# Editing an antibody against the cyanobacterial protein RlpA

A helix-borne tyrosine was the most distinctive residue of this site, with antibody loops from both chains gathered around its ring. It belonged to the target, a probable endolytic peptidoglycan transglycosylase, RlpA, from Cyanophyceae. The structures and outcomes that follow were computed rather than measured, so every effect is plausible but unverified.

Target sequence, possibly a single domain: MAAHGLGETRQTFNGTASWYGPYFHGRQTATGETFNQHDLTAAHKTLPFGTYLKVRNQLNGKSVVVRINDRGPYIGDRSLDLSYAAAQCLGGDRVGLIPYQATILAPGVPQAWQSDVVATLP

Starting antibody variable domains: VH: EVKLVESGPELKKPGETVKISCKASGFTSPDNVINWVKQAPGKGLKWMGWIQMNTGQQTYADDFKGRFAFSLETSASTAYLQINNLKNEDTATYFCARDKGREPGFAYWGQGTTLTVSS VL: DIVMTQAPATLSVTPGDRVSLSCRASQSIYFFLYWYQQKSHESPRLLLKYGSIPASGIPSRFSGSGSGSDFTLTINSVEPEDVGMYYCQNAFELPTTFGGGTKLEIK

A model of the two together, with the target as the first chain:
């Protein structure tokens, strides 16, 4: 289930991301879902489960869309934990932490005069 | 407070069976595994595997596939390590340990259970 | 399996010395490296996470560096209470593996 039909909202935030290694593959997330390192998912302390984020690596400009399916990280200077696949999409190489900007995505319910176009809901 | 408390020392003869317990308290995460780590006298740490507390799913390191079995008593928040057909080489301290849920490092350790296997 | 190699096997030092312990992985483990201290007759204690981040309650004299396959634990000014074994751990993939350890002792 891709982020098809979603558009960027005005809600953005910055932070520092890390990522899960294969060590966690097959363990369960906070939703009870089995973590699959090849899915585009992430952990966040408070965002509702099922939230989609467009995450942009501020060092190289690469982006990936992830779905929030887990809680954490609880290490003080990190605010997002990416799946391995998501981290690879953002550049693949790691110095450990990724400075990011995230934009919350939402289903497009365009203005009444916009049709067939997925747009950001306010 | 997260805490792991292991059962007391064991003295056994070769061929016997031992069952070591690890009682966990203070854990609230749904992703909650108990790791088992062997330390032979004067030797380093060797990961044996883990058991997922919420599902009972077990993973064993290759050297511990066979005579070793992990189990749970979920009503008592207790994990068990059973070693069948004991050998002299099983003499070691056995630790239970766990990570913090989304951090792989073992932040929590039991006090260790010393097992002595001798004729 | 990822083999973790620690050097030296033993360090004999004087209190106040700055010491460095080496840990090398047989392949890249990126930053998924954890350090432990084990004092005589005690359980291991988590010292550093992700190769460099102190765990809760760890004195500031302990620091770490490195990524990929080469990692270093540094004790800036050794205290007598630091005597014990130091282990590194691969936590990138299963099986999670430990190095053979470095024994720190006071001359």
């Amino acid at each position: 289930m891709a982020a098809h039909g979603l558009g960027e909202t005005r809600q953005t935030f910055n932070g520092t991301a890390s990522w899960y290694g294969p060590y966690f593959h097959g363990r369960q997330t906070a939703t009870g879902e089995t973590f699959n390192q090849h899915d585009l998912t992430a952990a966040h302390k408070t965002l509702p489960f099922g939230t989609y984020l467009k995450v942009r690596n501020q060092l190289n400009g690469k982006s990936v869309v992830v779905r929030i399916n887990d809680r954490g990280p609880y290490i003080g200077d990190r605010s997002l934990d990416l799946s391995y696949a998501a981290a690879q999409c953002l550049g693949g190489d790691r110095v450990g932490l990724i400075p990011y900007q995230a934009t919350i995505l939402a289903p497009g319910v365009p203005q009444a005069w916009q049709s067939d176009v997925v747009a950001t809901l306010p | 407070e997260v805490k792991l408390v292991e059962s007391g020392p064991e003295l056994k003869k070769p061929g016997e069976t031992v069952k070591i317990s690890c009682k966990a308290s203070g854990f609230t995460s749904p992703d909650n595994v108990i790791n088992w780590v062997k330390q032979a006298p004067g030797k380093g740490l060797k990961w044996m595997g883990w058991i997922q507390m919420n599902t009972g799913q077990q993973t064993y390191a290759d050297d511990f596939k066979g005579r070793f079995a992990f189990s749970l008593e979920t009503s008592a928040s207790t994990a068990y390590l059973q070693i069948n057909n004991l050998k002299n080489e099983d003499t070691a301290t056995y630790f239970c340990a766990r990570d913090k849920g989304r951090e792989p490092g073992f932040a929590y350790w039991g006090q260790g259970t010393t097992l002595t296997v001798s004729s | 399996d990822i083999v973790m190699t620690q050097a030296p096997a033993t360090l004999s030092v004087t209190p106040g010395d700055r010491v460095s312990l080496s840990c090398r992985a047989s392949q890249s483990i990126y930053f998924f490296l954890y350090w432990y201290q084990q004092k005589s007759h005690e359980s291991p204690r988590l010292l550093l996470k992700y190769g460099s981040i102190p765990a809760s309650g760890i004195p500031s004299r302990f620091s770490g560096s490195g990524s990929g396959s080469d990692f270093t634990l540094t004790i800036n000014s050794v205290e007598p209470e630091d005597v014990g074994m130091y282990y590194c751990q691969n936590a990138f993939e299963l099986p999670t593996t430990f190095g053979g350890g470095t024994k720190l002792e006071i001359k």

Numbering runs sequentially along each chain, without an antibody numbering scheme. Antibody residues are marked heavy or light, and unmarked residues belong to the target.

That tyrosine was Tyr23. In the starting design, heavy-chain residues surrounded nearby Arg27, while light-chain residues covered Trp19, Gly21 and Pro22 and reached Ile75 and Arg78. Each mutant was built from the running best and compared with it.

## Glutamate in place of heavy Asp99, asparagine in place of heavy Gly101

These CDR-H3 edits gave a mutant superior by the score, which became the running best. Heavy Glu99 kept the aspartate's hydrogen bond to Tyr23 and salt bridge with Arg27, and its longer side chain also lay against Tyr23. Heavy Asn101 reached Tyr74, where glycine had only brushed Phe24 and Arg27. Either addition could have helped.

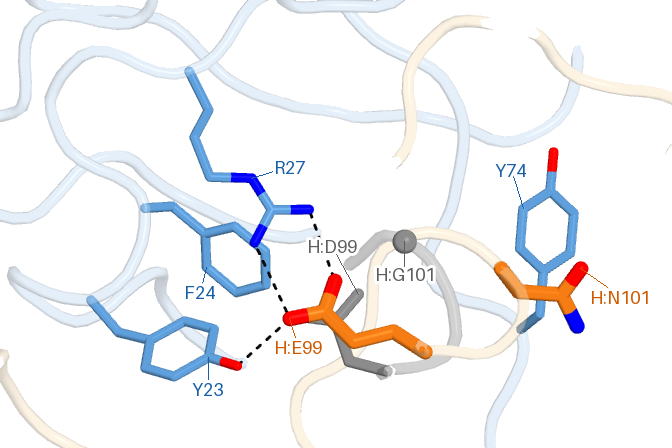
Heavy Glu99 and Asn101 (orange) replace aspartate and glycine (gray) beside the target's Tyr23, Phe24, Arg27 and Tyr74 (blue). Dashes in these pictures mark polar contacts in a single prediction; the text counts only contacts that most of the models share.

## Histidine in place of heavy Gln52, tryptophan in place of light Phe31

By the score, this pair was inferior and was dropped. In CDR-H2, glutamine had touched Arg27 and hydrogen-bonded to the Gly26 backbone, whereas histidine only grazed Gln28. Heavy Gln57 picked up a bond to Gly26, but heavy Trp50 left Tyr23. The larger ring in CDR-L1 added Trp19 and Val95 to its Gly96 contact, so broader coverage did not guarantee improvement.

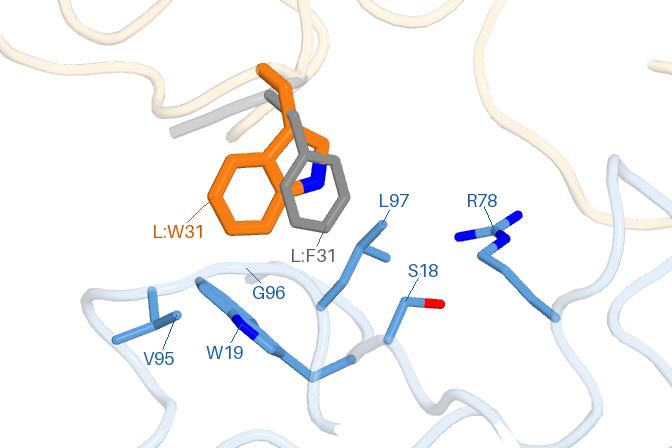
Tryptophan in place of light Phe31, near Trp19, Val95 and Gly96.

## Aspartate in place of heavy Trp50, tyrosine in place of heavy Glu99

The mutant was far inferior by the score, and the model could not place it confidently on the target. In the running best, heavy Trp50 of CDR-H2 rested against Tyr23 and Arg27, and heavy Glu99 bonded to both. Removing a broad ring and a well-placed charge together probably dismantled this pocket, though their separate costs remained unknown.

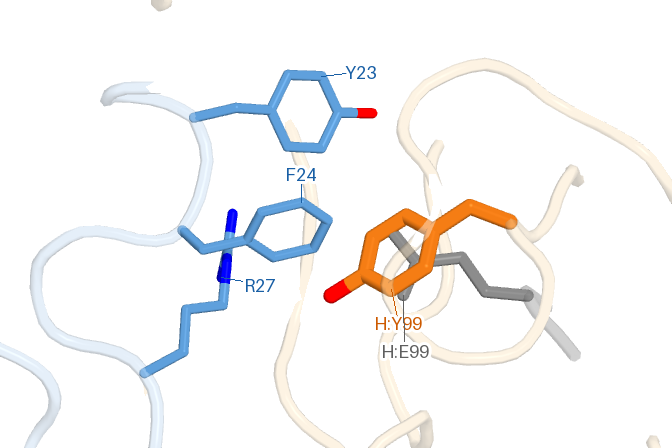
Tyrosine in place of heavy Glu99, with Tyr23, Phe24 and Arg27.

## Isoleucine in place of light Phe31, glutamate in place of light Phe92

The result was inferior by the score. Light Ile31 still met Gly96. In CDR-L3, however, phenylalanine had covered Trp19, Gly21 and Pro22 while its backbone hydrogen-bonded to that of Tyr23, and glutamate hardly reached any of them. A charged group suits such a nonpolar patch poorly, making this edit the likelier cause.

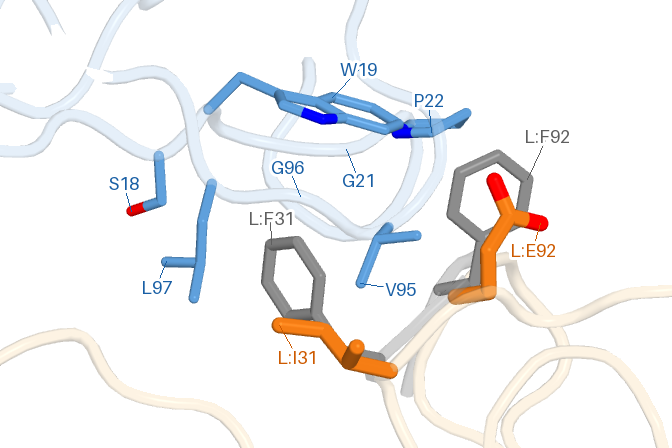
Glutamate in place of light Phe92 and isoleucine in place of light Phe31, near Trp19, Gly21, Pro22 and Gly96.

## Alanine in place of heavy Pro30

This CDR-H1 edit left the score essentially unchanged, and proline stayed. Neither side chain made lasting contact with the target, which probably explained the indifference.

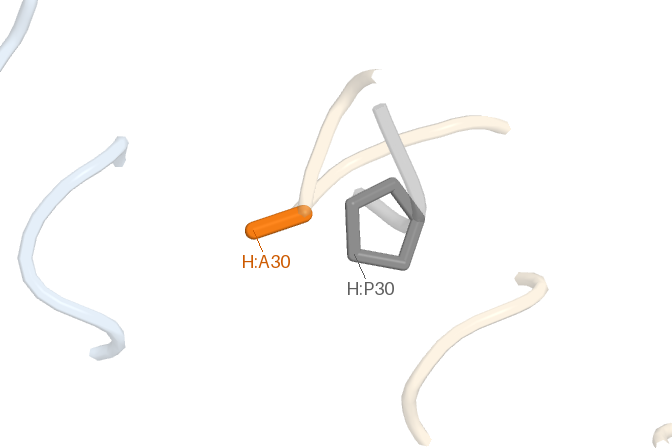
Alanine in place of heavy Pro30, with no target residue close enough to draw.

## Serine in place of heavy Arg102

Shortening this CDR-H3 residue produced a mutant inferior by the score. Arginine had leaned on the target's Ala30 and formed a salt bridge with Asp70, while serine merely skimmed Phe24. With no accompanying edit, the comparison suggested that length and positive charge were useful here.

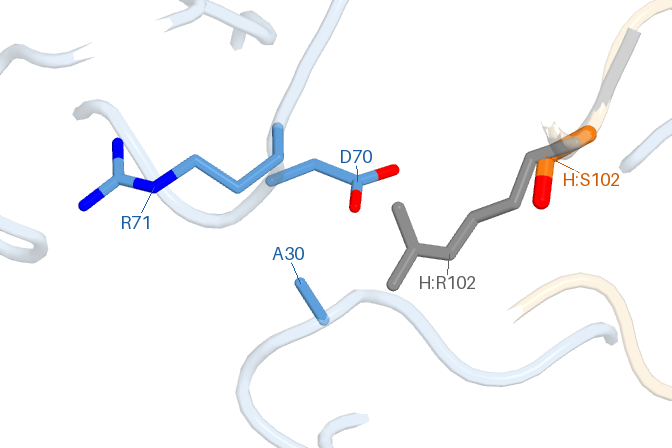
Serine in place of heavy Arg102, near the target's Ala30, Asp70 and Arg71.

## Aspartate in place of light Tyr50

The score rated this CDR-L2 mutant superior, and it became the running best. Tyrosine had lain against Ile75 and Arg78, and aspartate traded that packing for a salt bridge with Arg78. A small polar group apparently suited the arginine better than a ring. The gain came despite like charges drawing close elsewhere: heavy Asp31 to Asp70, and heavy Arg102 to Arg27.

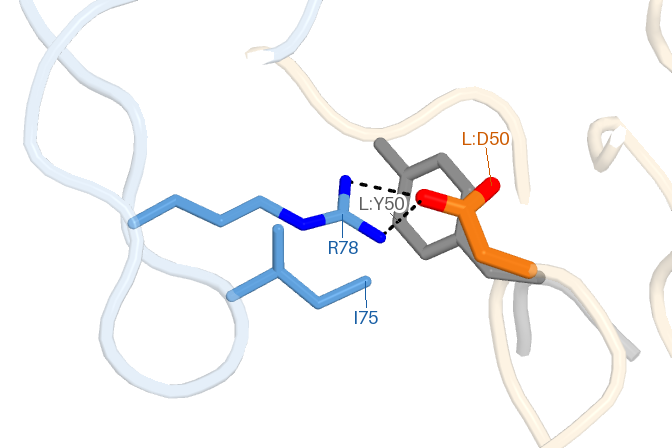
Aspartate in place of light Tyr50, beside Ile75 and Arg78.

## Aspartate in place of heavy Asn101, serine in place of light Asp50

Together these were about level by the score and were not kept. Heavy Asp101 touched Tyr74 as asparagine had. Light Ser50 offered Arg78 a hydrogen bond instead of a salt bridge, and the like-charge approaches disappeared. A neutral polar partner might therefore suffice for Arg78, although the edits could have offset each other.

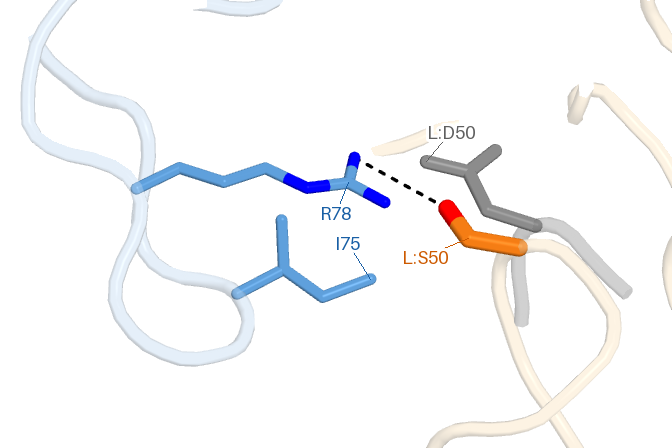
Serine in place of light Asp50, beside Ile75 and Arg78.

## Methionine in place of light Phe32

The score barely distinguished this mutant from the running best, which kept phenylalanine. In CDR-L1, methionine covered Trp19 and Gly21 just as the ring had. The position seemed to need nonpolar bulk, not necessarily aromatic.

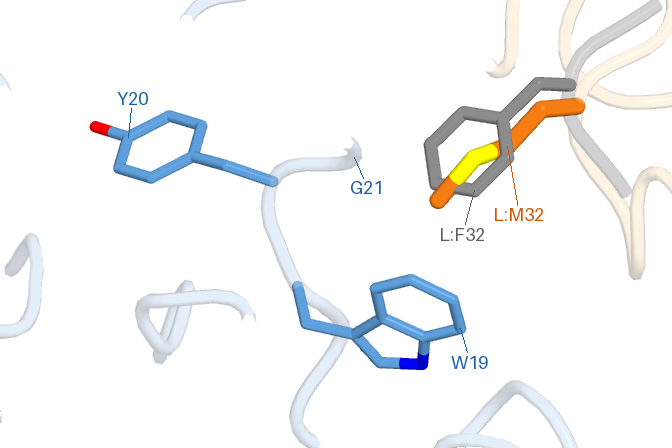
Methionine in place of light Phe32, near Trp19, Tyr20 and Gly21.

## Serine in place of heavy Asn54, proline in place of light Tyr30

Neither superior nor inferior by the score, this pair was set aside. In CDR-H2, serine hydrogen-bonded to Gln28, which asparagine had simply touched. In CDR-L1, proline kept the tyrosine's contact with Trp19 but gave up Asp93. Both positions appeared tolerant, at least in combination.

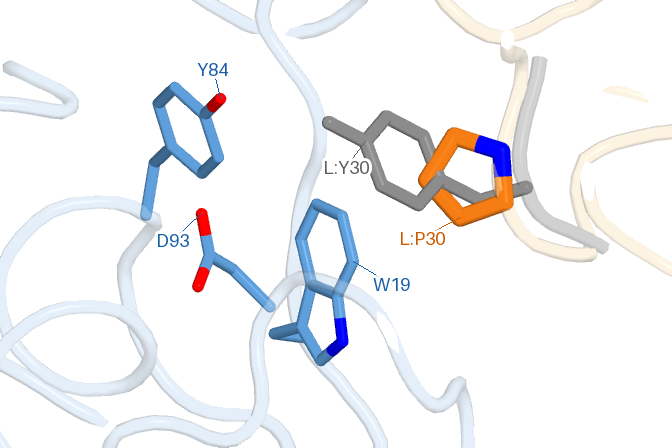
Proline in place of light Tyr30, near Trp19, Tyr84 and Asp93.

## Glutamine in place of heavy Pro104, proline in place of light Leu94

This mutant proved inferior by the score. In CDR-H3, glutamine still rested on Tyr23 and Phe24 but lacked the backbone hydrogen bond that proline had made to Tyr23. In CDR-L3, the new proline scarcely reached the ring that leucine had pressed against. Both edits loosened the enclosure of Tyr23, so either could have been responsible.

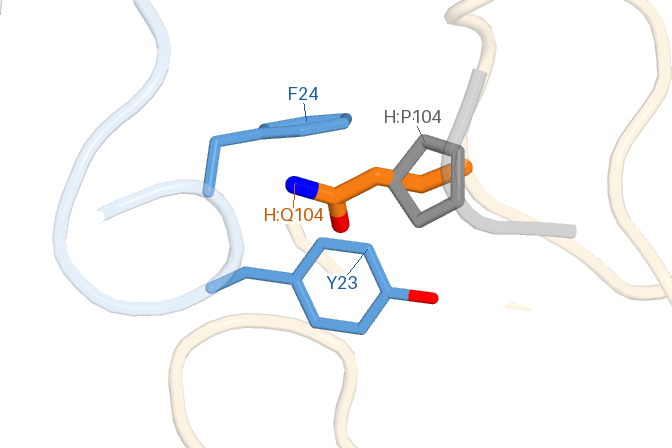
Glutamine in place of heavy Pro104, beside Tyr23 and Phe24.

## Asparagine in place of heavy Gln52, tyrosine in place of light Ile53

The combination was superior by the score and was carried forward as the running best. In CDR-L2, tyrosine extended the isoleucine's Ile75 contact to Gly76, whose lack of a side chain leaves room for a ring. Heavy Asn52 surrendered the bond to Gly26 and only brushed Gln28. Nearby, heavy Asp31 formed a salt bridge with Arg27 and heavy Pro30 met the target's Ala30. Neither edit could be credited alone.

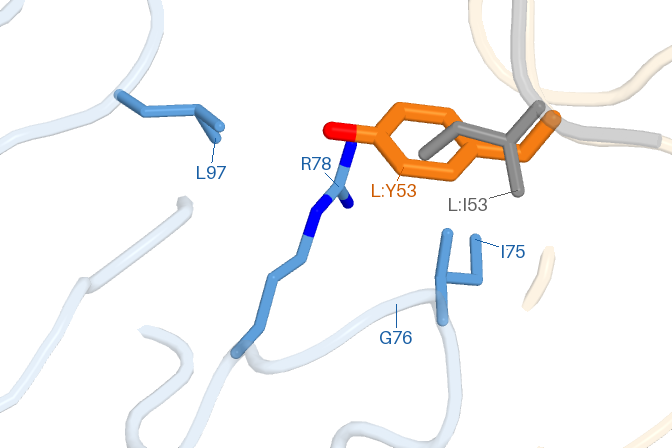
Tyrosine in place of light Ile53, near Ile75, Gly76 and Arg78.

## Phenylalanine in place of heavy Asn52, asparagine in place of light Phe32

By the score, this mutant was far inferior. Light Asn32 lost hold of Trp19 and Gly21, which both phenylalanine and methionine had covered, plausibly because it was too short and polar. Heavy Phe52 reached Arg27, but heavy Asp31 and Val33 stopped packing there, so that edit may also have hurt.

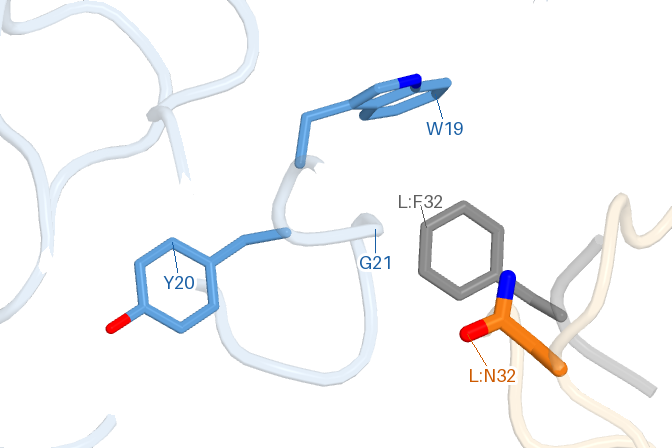
Asparagine in place of light Phe32, near Trp19, Tyr20 and Gly21.

## Proline in place of heavy Phe106

On its own, this CDR-H3 edit was far inferior by the score. Phenylalanine had only grazed Tyr23, too little to explain the drop directly. With proline, which made no lasting target contact, heavy Pro104 lost its backbone bond to Tyr23 and light Phe32 left Gly21. The phenylalanine probably supported the loop from behind, a job that proline's small ring and restricted backbone could not do.

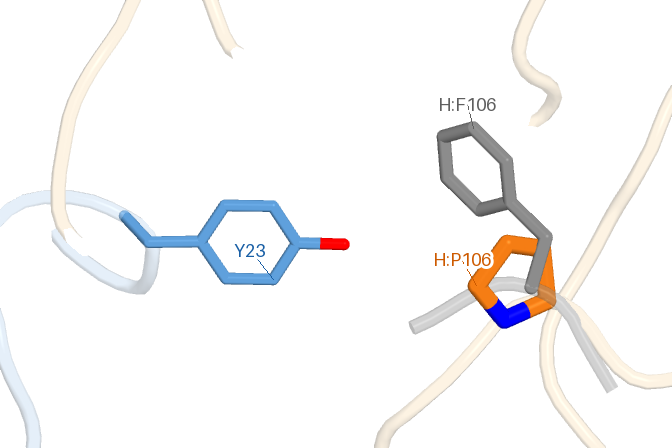
Proline in place of heavy Phe106, near Tyr23.

## Tyrosine in place of heavy Asn52, asparagine in place of light Phe92

The score placed this mutant as inferior. Light Asn92 kept the backbone bond to Tyr23 but lost the packing on Trp19, Gly21 and Pro22, echoing the earlier glutamate. Heavy Tyr52 touched Arg27 while heavy Asp31 lost its salt bridge there. As with phenylalanine, a ring at heavy position 52 may have displaced a useful neighbor.

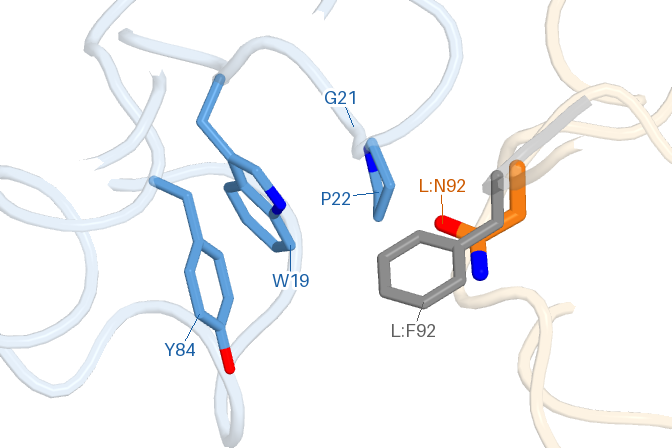
Asparagine in place of light Phe92, near Trp19, Gly21 and Pro22.

## Tyrosine in place of light Asp50, arginine in place of light Tyr53

This CDR-L2 pair came out inferior by the score. Light Tyr50 exchanged the Arg78 salt bridge for a hydrogen bond and packing on Ile75 and Arg78. Light Arg53 paired with Asp77 but abandoned Ile75 and Gly76, and heavy Pro104 lost its bond to Tyr23. The new charge pair evidently did not cover the losses.

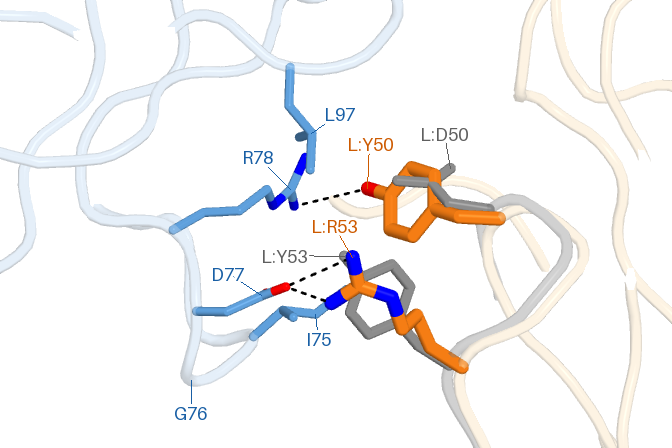
Tyrosine in place of light Asp50 and arginine in place of light Tyr53, near Ile75, Gly76, Asp77 and Arg78.

## Tyrosine in place of light Asp50

Alone, the reversion was also inferior by the score. Packing on Ile75 and Arg78 again replaced the salt bridge. This confirmed the predicted preference for aspartate over tyrosine, and showed that this edit could have accounted for the previous mutant's decline.

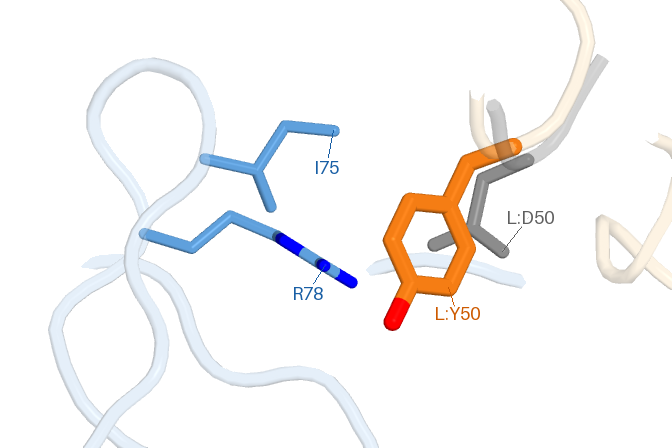
Tyrosine in place of light Asp50, beside Ile75 and Arg78.

## The overall best design

The final running best carried heavy Asn52, Glu99 and Asn101 with light Asp50 and Tyr53. It was far superior to the start by the score, and its interface was predicted with confidence.

Final sequence: VH: EVKLVESGPELKKPGETVKISCKASGFTSPDNVINWVKQAPGKGLKWMGWINMNTGQQTYADDFKGRFAFSLETSASTAYLQINNLKNEDTATYFCAREKNREPGFAYWGQGTTLTVSS VL: DIVMTQAPATLSVTPGDRVSLSCRASQSIYFFLYWYQQKSHESPRLLLKDGSYPASGIPSRFSGSGSGSDFTLTINSVEPEDVGMYYCQNAFELPTTFGGGTKLEIK

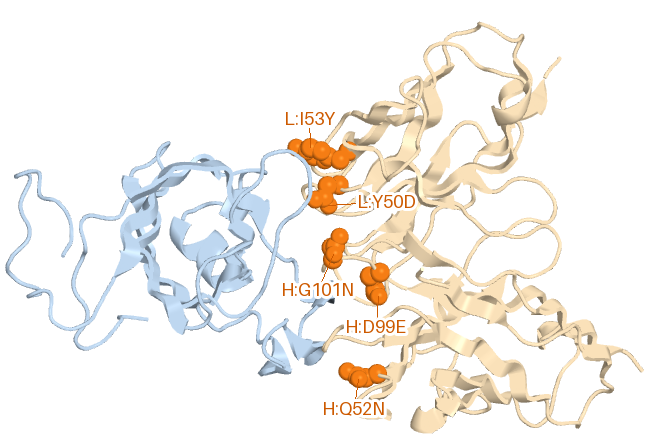
The final complex, with the target pale blue, the antibody pale orange and side chains that differ from the start as orange spheres.

## What this target wants from a binder

The predictions favor enclosing Tyr23 and giving Arg27 acidic partners. Heavy Glu99 served both residues, helped by heavy Pro104 and light Leu94 at the tyrosine, and by heavy Trp50 and Asp31 at the arginine. Heavy Phe106 appeared to support this arrangement despite little direct contact.

Over Trp19, Gly21 and Pro22, they favor large nonpolar side chains: phenylalanine at light 92, and phenylalanine or methionine at light 32. At the edges, they favor arginine at heavy 102 facing Asp70, and aspartate, or possibly serine, at light 50 facing Arg78. Tyrosine at light 53 and asparagine at heavy 52 and 101 belonged to the best design, but none was tested alone.

The predictions argue against proline at heavy 106, serine at heavy 102 and tyrosine at light 50. Less certainly, because those edits came in pairs, they also discourage rings at heavy 52, small polar or charged groups at light 32 and 92, and anything that opens the pocket around Tyr23 and Arg27.